# Interface mutations in a nanobody against *Zymomonas mobilis* glucokinase

Target, *Zymomonas mobilis* glucokinase (UniProt P21908): MEIVAIDIGGTHARFSIAEVSNGRVLSLGEETTFKTAEHASLQLAWERFGEKLGRPLPRAAAIAWAGPVHGEVLKLTNNPWVLRPATLNEKLDIDTHVLINDFGAVAHAVAHMDSSYLDHICGPDEALPSDGVITILGPGTGLGVAHLLRTEGRYFVIETEGGHIDFAPLDRLEDKILARLRERFRRVSIERIISGPGLGNIYEALAAIEGVPFSLLDDIKLWQMALEGKDNLAEAALDRFCLSLGAIAGDLALAQGATSVVIGGGVGLRIASHLPESGFRQRFVSKGRFERVMSKIPVKLITYPQPGLLGAAAAYANKYSEVE

Starting nanobody, numbered sequentially rather than by an antibody scheme: EVQLVESGGRLVRTGGSLRLSCAASGRRMAGQAMGWFRQAPGKEREVVAAISWSGGVTWHADFVKGRFTISRDNAKNTVYLQMNSLKPEDTAVYYCAAGSAYETLSEYDYWGQGTQVTVSS

Backbone model:
């Protein structure tokens, strides 16, 4: 059956026709992107998408939403749209929908993703296990955390706010980084470290600890300097980013009982070539007497571009195509 | 596996100069403090110089101050010790080390095999 897959962020919304059958996504059509500031509502963007295709839209929608999905009224920063889940079917003239948060959509996409889009980072170089828990985390604008349980030919996604757990320092430099960041943030979540802006937070903390001047750069320039090796301080911040990413990925895997780990998000793609050369693996496996267990967990990276549409379609297929 | 490999140690005359290099492999060491240590026969190992993760802060022992300079190149994963005005007392095995902090010597977790420097009269 055909459905409308939608990925709604703060400034952009993406639309595609998806074909779903037997709990699977068979295809995704050409993506249409709208600036949310240019359309007063989801309904108007929906109508514009139908006009572009020159046909009636399917009476089913799958929506990935870049925020919490459990309220009566859903709003995002920098997005004028207001969603009311209870009235969504009426307003779009549809029969069925699914509504999931954006990182939940990433988890659903992982369940349906071709293995060619899962690059090896460390651990055994094997396909993801068919059974067990997959820990999924993605640094981007913030830090997304979810887990995916595969069991008995089915799968279940647990959406979380795991990026808001506390940063736990593991050496004396990280003790000092934490102390500096407390002056700015009071409580320092791991997202303050492991995110696009997080590199800047580490960079500023390292400069303060050394007593050296720094320029406040936008995130793009700082990431470029760090990745190109053009500044020792930026590179030190990137090293700390990768160490902390390894540490938290390992902690989440232990807490969730994971048999594999998948890294996503826009930052994940940027650091793909640096992770194997970094201290990521050492921090991931260094869990005391559980080191041997951790060493057997494969870690993969999502290379699929913008998995939100795939994940939305997958969530719909999982809910409606398997219930017969 | 992390490995530190020193090079550049050799025989040199009093007043001469020498540059030691320490190449790290197995991971990037940009987020680590680095140091040079030395050990002469029958003596305890002693710190010669230390450098912060960025290279922005350096420390040198009084007995080498003004003669030795520590530096680093994070892109090359390498730390250096430029040794000038060498004295017979500088004869030792020189070790490279890496750790999470440079103020506390017990924080050095990785050590090289050492390179011999001999200063003749």
């Amino acid at each position: 059956m055909e459905i409308v897959a939608i990925d709604i962020g703060g400034t952009h919304a993406r639309f595609s026709i998806a074909e779903v059958s037997n709990g699977r996504v068979l295809s995704l059509g050409e993506e249409t992107t709208f600036k949310t500031a240019e359309h007063a509502s989801l309904q108007l963007a929906w109508e514009r998408f139908g006009e572009k295709l020159g046909r009636p839209l399917p009476r089913a929608a799958a929506i990935a939403w870049a925020g919490p999905v459990h309220g009566e009224v859903l709003k995002l920063t920098n997005n004028p749209w207001v969603l009311r889940p209870a009235t969504l079917n009426e307003k779009l003239d549809i029969d069925t929908h699914v509504l999931i948060n954006d990182f939940g959509a990433v988890a659903h996409a992982v369940a349906h993703m071709d293995s060619s889009y899962l690059d090896h980072i460390c651990g055994p170089d094997e396909a993801l296990p068919s059974d067990g828990v997959i820990t999924i985390l993605g640094p981007g604008t913030g830090l997304g955390v979810a887990h995916l349980l595969r069991t008995e030919g089915r799968y279940f996604v647990i959406e979380t706010e795991g990026g808001h757990i506390d940063f736990a320092p593991l050496d004396r430099l990280e003790d000092k980084i934490l102390a500096r960041l407390r002056e700015r943030f009071r409580r320092v979540s791991i997202e303050r470290i492991i995110s696009g802006p997080g590199l800047g937070n580490i960079y500023e903390a390292l400069a303060a600890i050394e007593g050296v001047p720094f320029s406040l750069l936008d995130d793009i320039k700082l990431w470029q300097m760090a990745l190109e090796g053009k500044d020792n301080l930026a590179e030190a911040a990137l090293d700390r980013f990768c160490l902390s990413l390894g540490a938290i990925a390992g902690d989440l895997a232990l807490a969730q009982g994971a048999t594999s780990v998948v890294i996503g998000g826009g930052v994940g793609l940027r650091i793909a070539s640096h992770l194997p050369e970094s201290g990521f693996r050492q921090r991931f496996v260094s869990k005391g007497r559980f080191e041997r267990v951790m060493s057997k967990i494969p870690v993969k990276l999502i290379t699929y571009p913008q998995p939100g549409l795939l994940g939305a379609a997958a969530a719909y297929a999982n809910k409606y195509s398997e219930v017969e | 596996e992390v490995q530190l490999v020193e090079s550049g140690g050799r025989l040199v005359r009093t007043g001469g100069s020498l540059r030691l290099s320490c190449a790290a492999s197995g991971r990037r060491m940009a987020g680590q403090a680095m140091g040079w240590f030395r050990q002469a026969p029958g003596k305890e190992r002693e710190v010669v110089a230390a450098i912060s993760w960025s290279g922005g802060v350096t420390w040198h022992a009084d007995f080498v101050k003004g003669r030795f300079t520590i530096s680093r190149d994070n892109a090359k994963n390498t730390v250096y010790l430029q040794m000038n005005s060498l004295k017979p007392e500088d004869t030792a095995v020189y070790y490279c080390a890496a750790g999470s902090a440079y103020e506390t010597l017990s924080e050095y977790d990785y050590w090289g095999q050492g390179t011999q420097v001999t200063v003749s009269s």

All structures and binding effects are computed, not measured, and may be mistaken.

## 1. Position 31

Lysine in place of Gly31 produces far weaker predicted binding than the starting nanobody, which remains the template. In CDR1, the Gly31 backbone hydrogen-bonds to target Asp239 and Arg240, whereas the variant has no reliable placement. Lysine could complement the aspartate, but so close a backbone approach probably leaves no room for it.

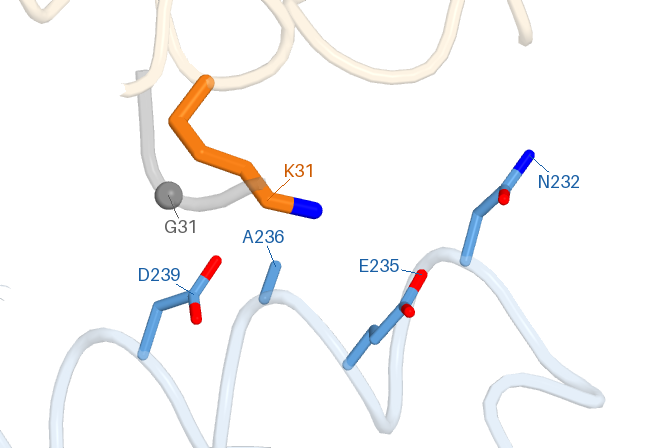
Lysine (orange) in place of Gly31 (gray), with target Asn232, Glu235, Ala236 and Asp239 (blue). Only one of the repeated predictions is pictured each time, with dashes for its possible hydrogen bonds; the discussion ignores those that don't recur across predictions.

## 2. Position 54

Arginine in place of Ser54 is predicted to be highly detrimental to binding, and the template stands. This CDR2 serine hydrogen-bonds to target Glu210 and Asn232 and rests against Leu233. With arginine, no well-defined complex emerges, suggesting that the site cannot accommodate a long side chain.

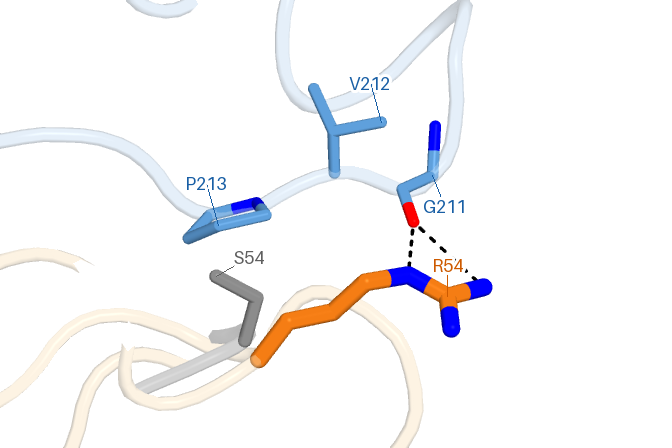
Arginine in place of Ser54, template superposed, with target Gly211, Val212 and Pro213.

## 3. Position 54

Substituting glycine in place of Ser54 enhances predicted affinity, and this variant becomes the template. Glycine keeps the backbone hydrogen bond to target Glu210 but gives up the side-chain bond and the contacts with Asn232 and Leu233. The contacts alone do not explain the gain; glycine may relieve crowding or ease the turn of the loop.

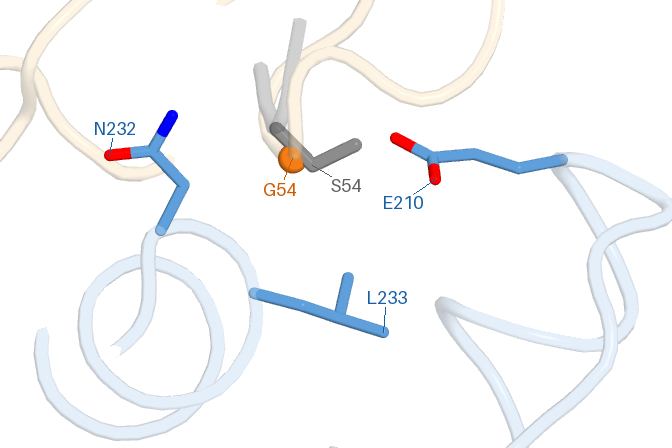
Glycine in place of Ser54, with target Glu210, Asn232 and Leu233.

## 4. Positions 30 and 101

With tyrosine in place of Ala30 and arginine in place of Ala101, computed affinity declines steeply, and neither is kept. In the template, Ala30 of CDR1 lies against target Glu235, while Ala101 of CDR3 has no lasting contact. The variant's binding mode is uncertain, and either mutation could be responsible.

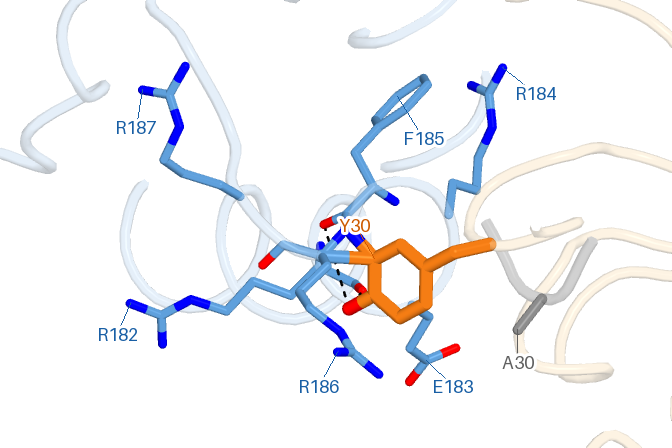
Tyrosine in place of Ala30, template superposed, with target residues Arg182 through Arg187.

## 5. Positions 100 and 101

Glutamate in place of Ser100, with arginine in place of Ala101, is judged strongly detrimental in the prediction, so the template is unchanged. Ser100 contacts target Asp171, which could repel a glutamate, while target Arg172 and Lys176 could repel the arginine. Like the previous Arg101 variant, this one cannot be placed reliably, but neither isolates that mutation.

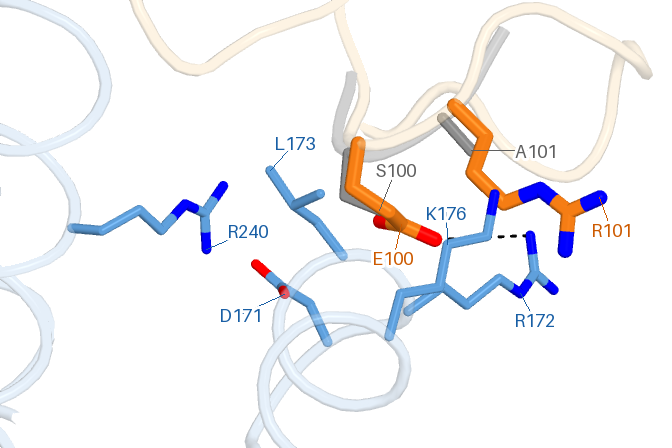
Glutamate in place of Ser100 and arginine in place of Ala101, with target Asp171, Arg172, Leu173, Lys176 and Arg240.

## 6. Positions 27 and 54

The variant with lysine in place of Arg27 and leucine in place of Gly54 is expected to bind much less readily than the template and is dropped. Arg27 of CDR1 lies against target Ser278 and Gly279 and hydrogen-bonds to Gln282, while the Gly54 backbone bonds to Glu210. The new contacts are unresolved. Crowding by leucine would fit the other results at position 54, although the lysine may also contribute.

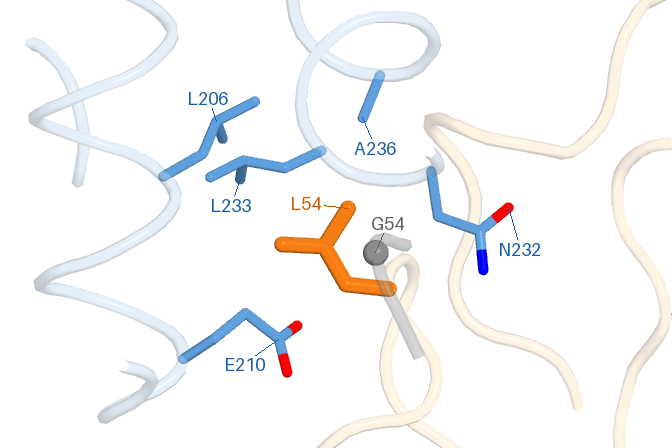
Leucine in place of Gly54, with target Leu206, Glu210, Asn232, Leu233 and Ala236.

## 7. Positions 57 and 101

Tyrosine in place of Val57 and tryptophan in place of Ala101 together produce far tighter predicted binding, and both enter the template. Tyr57 of CDR2 rests on target Glu210, as valine does. Where alanine has no stable partner, Trp101 meets target Arg172, Leu173, Lys176 and Ile209. Its broad ring suits this mix of hydrophobic and long basic side chains.

Elsewhere, binder Trp53 gains a hydrogen bond to the backbone of target Leu206, and binder Glu103 loses its salt bridge to target Lys176. The added packing plausibly outweighs that loss, but the contributions of the two mutations cannot be separated.

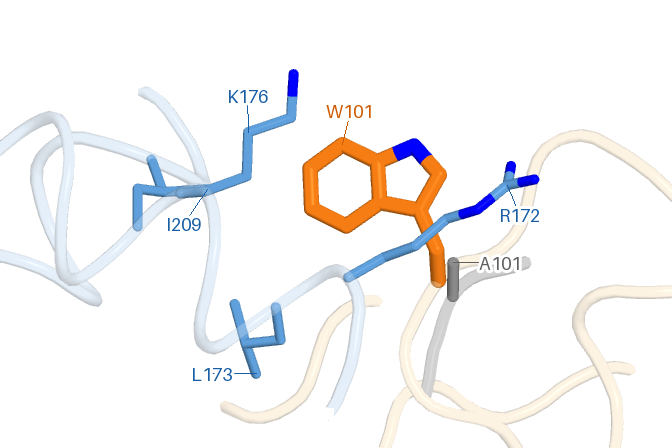
Tryptophan in place of Ala101, with target Arg172, Leu173, Lys176 and Ile209.

## 8. Position 52

Glutamate in place of Ser52 is predicted to harm binding severely and is not adopted. This CDR2 serine sits against target Glu210 and hydrogen-bonds to it. The variant yields no dependable complex, probably because a small hydrogen-bond donor gives way to a larger group with the same charge as Glu210.

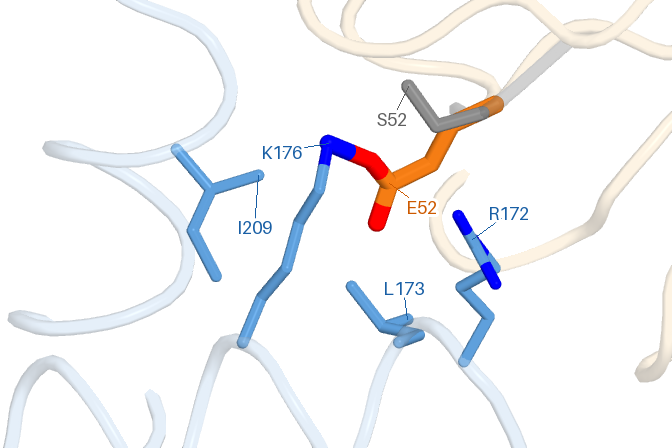
Glutamate in place of Ser52, template superposed, with target Arg172, Leu173, Lys176 and Ile209.

## 9. Position 32

Substituting histidine in place of Gln32 is about neutral for predicted affinity, so the template keeps glutamine. Gln32 of CDR1 hydrogen-bonds to target Arg240, whereas histidine only grazes Asp239, Arg240 and Leu243. A backbone hydrogen bond between binder Ser100 and target Leu173 also disappears. These bonds apparently contribute little, or their loss is offset.

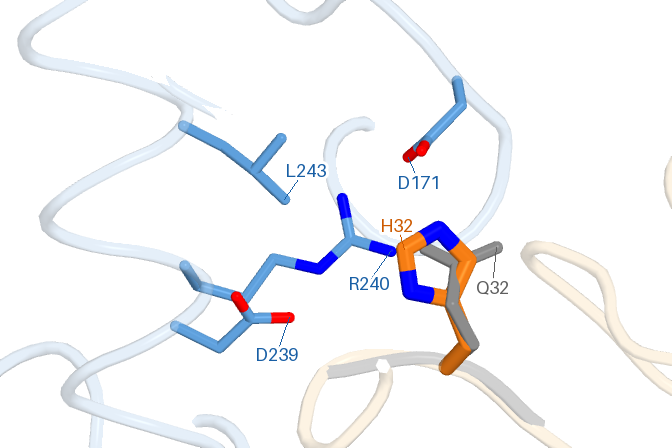
Histidine in place of Gln32, with target Asp171, Asp239, Arg240 and Leu243.

## 10. Position 28

With valine in place of Arg28, computed affinity falls far below that of the template, which is retained. Arg28 of CDR1 lies along target His274 and Glu277, holding the latter by a salt bridge and a backbone hydrogen bond. Valine has neither the charge nor the reach, which may explain why the variant finds no clear orientation.

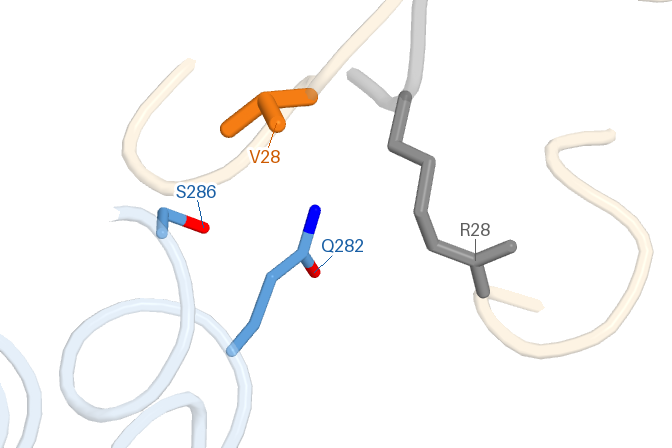
Valine in place of Arg28, template superposed, with target Gln282 and Ser286.

## 11. Positions 27 and 57

For glutamate in place of Arg27 and valine in place of Tyr57, the verdict is a large predicted loss of binding, and neither is carried forward. Arg27 engages target Ser278, Gly279 and Gln282, and Tyr57 contacts target Glu210; the variant's contacts cannot be assigned. Glutamate may be ill suited near target Glu277, but removing the tyrosine ring could also matter.

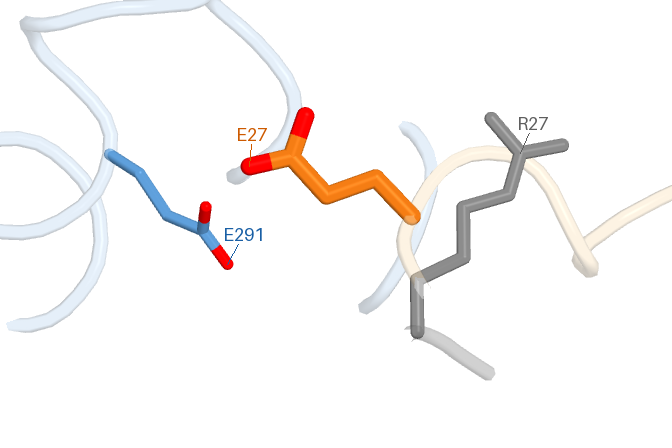
Glutamate in place of Arg27, template superposed, with target Glu291.

## 12. Positions 28 and 57

The variant with glutamine in place of Arg28 and valine in place of Tyr57 is expected to bind far less readily, leaving the template as it is. No convincing complex is obtained. Glutamine cannot form the salt bridge to target Glu277, and valine offers less surface to Glu210. A need for positive charge at position 28 would fit variant 10, though the second mutation clouds that inference.

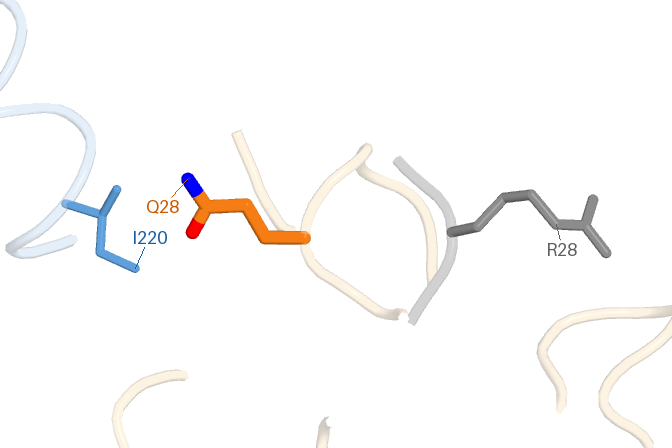
Glutamine in place of Arg28, template superposed, with target Ile220.

## 13. Position 32

Tyrosine in place of Gln32 produces tighter predicted binding and joins the template. The hydrogen bond to target Arg240 is exchanged for packing against Leu243. Histidine also loses that bond but only brushes the leucine, so the gain probably comes from the larger ring reaching this hydrophobic side chain.

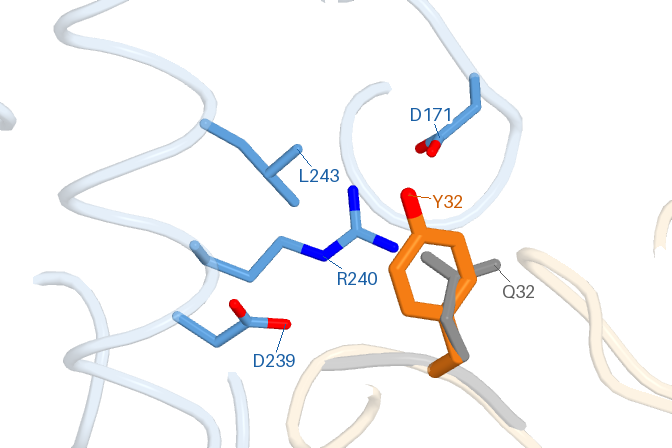
Tyrosine in place of Gln32, with target Asp171, Asp239, Arg240 and Leu243.

## 14. Position 103

Aspartate in place of Glu103 is predicted to be roughly neutral for binding, and the template keeps glutamate. Either acid at this CDR3 position forms a salt bridge with target Arg172, suggesting that length matters little. Binder Arg27 and Ser100 lose hydrogen bonds to target Gln282 and Leu173, respectively, and binder Arg28 loses its packing against Glu277, without evident cost.

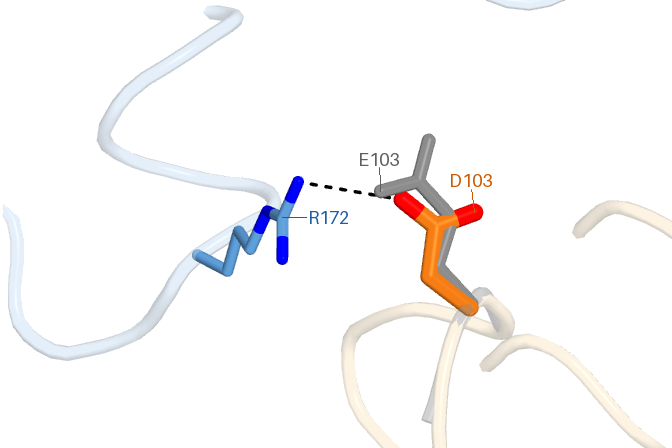
Aspartate in place of Glu103, with target Arg172.

## Final design and target preferences

Variant 13 ranks highest, with far stronger predicted binding than the start and a confidently modelled interface. It carries glycine in place of Ser54, tyrosine in place of both Val57 and Gln32, and tryptophan in place of Ala101.

Final sequence: EVQLVESGGRLVRTGGSLRLSCAASGRRMAGYAMGWFRQAPGKEREVVAAISWGGGYTWHADFVKGRFTISRDNAKNTVYLQMNSLKPEDTAVYYCAAGSWYETLSEYDYWGQGTQVTVSS

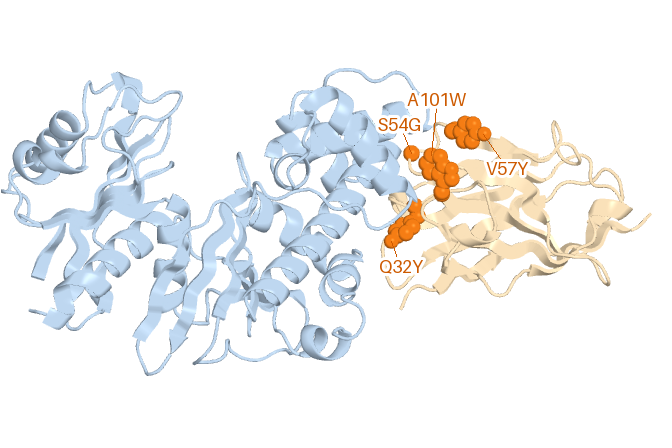
The final complex, with the target pale blue, the binder pale orange and side chains that differ from the start as orange spheres.

The predictions favor aromatic side chains against the target's helices. Binder Trp53, never varied, and Trp101 share target Leu173 and Ile209, while binder Tyr32 covers Leu243. Trp101 and Tyr57 are supported as a pair. Polar anchoring comes from binder Arg28 opposite target Glu277 and the small hydroxyl side chain of Ser52 opposite Glu210. Either acid serves at position 103, and Arg27 is best retained, although it is altered only in double mutants.

Where the binder's backbone meets the target, at positions 31 and 54, the predictions favor glycine over long side chains. They disfavor glutamate at 52, loss of the arginine at 28 and, less certainly, like charges facing each other at 100 and 101.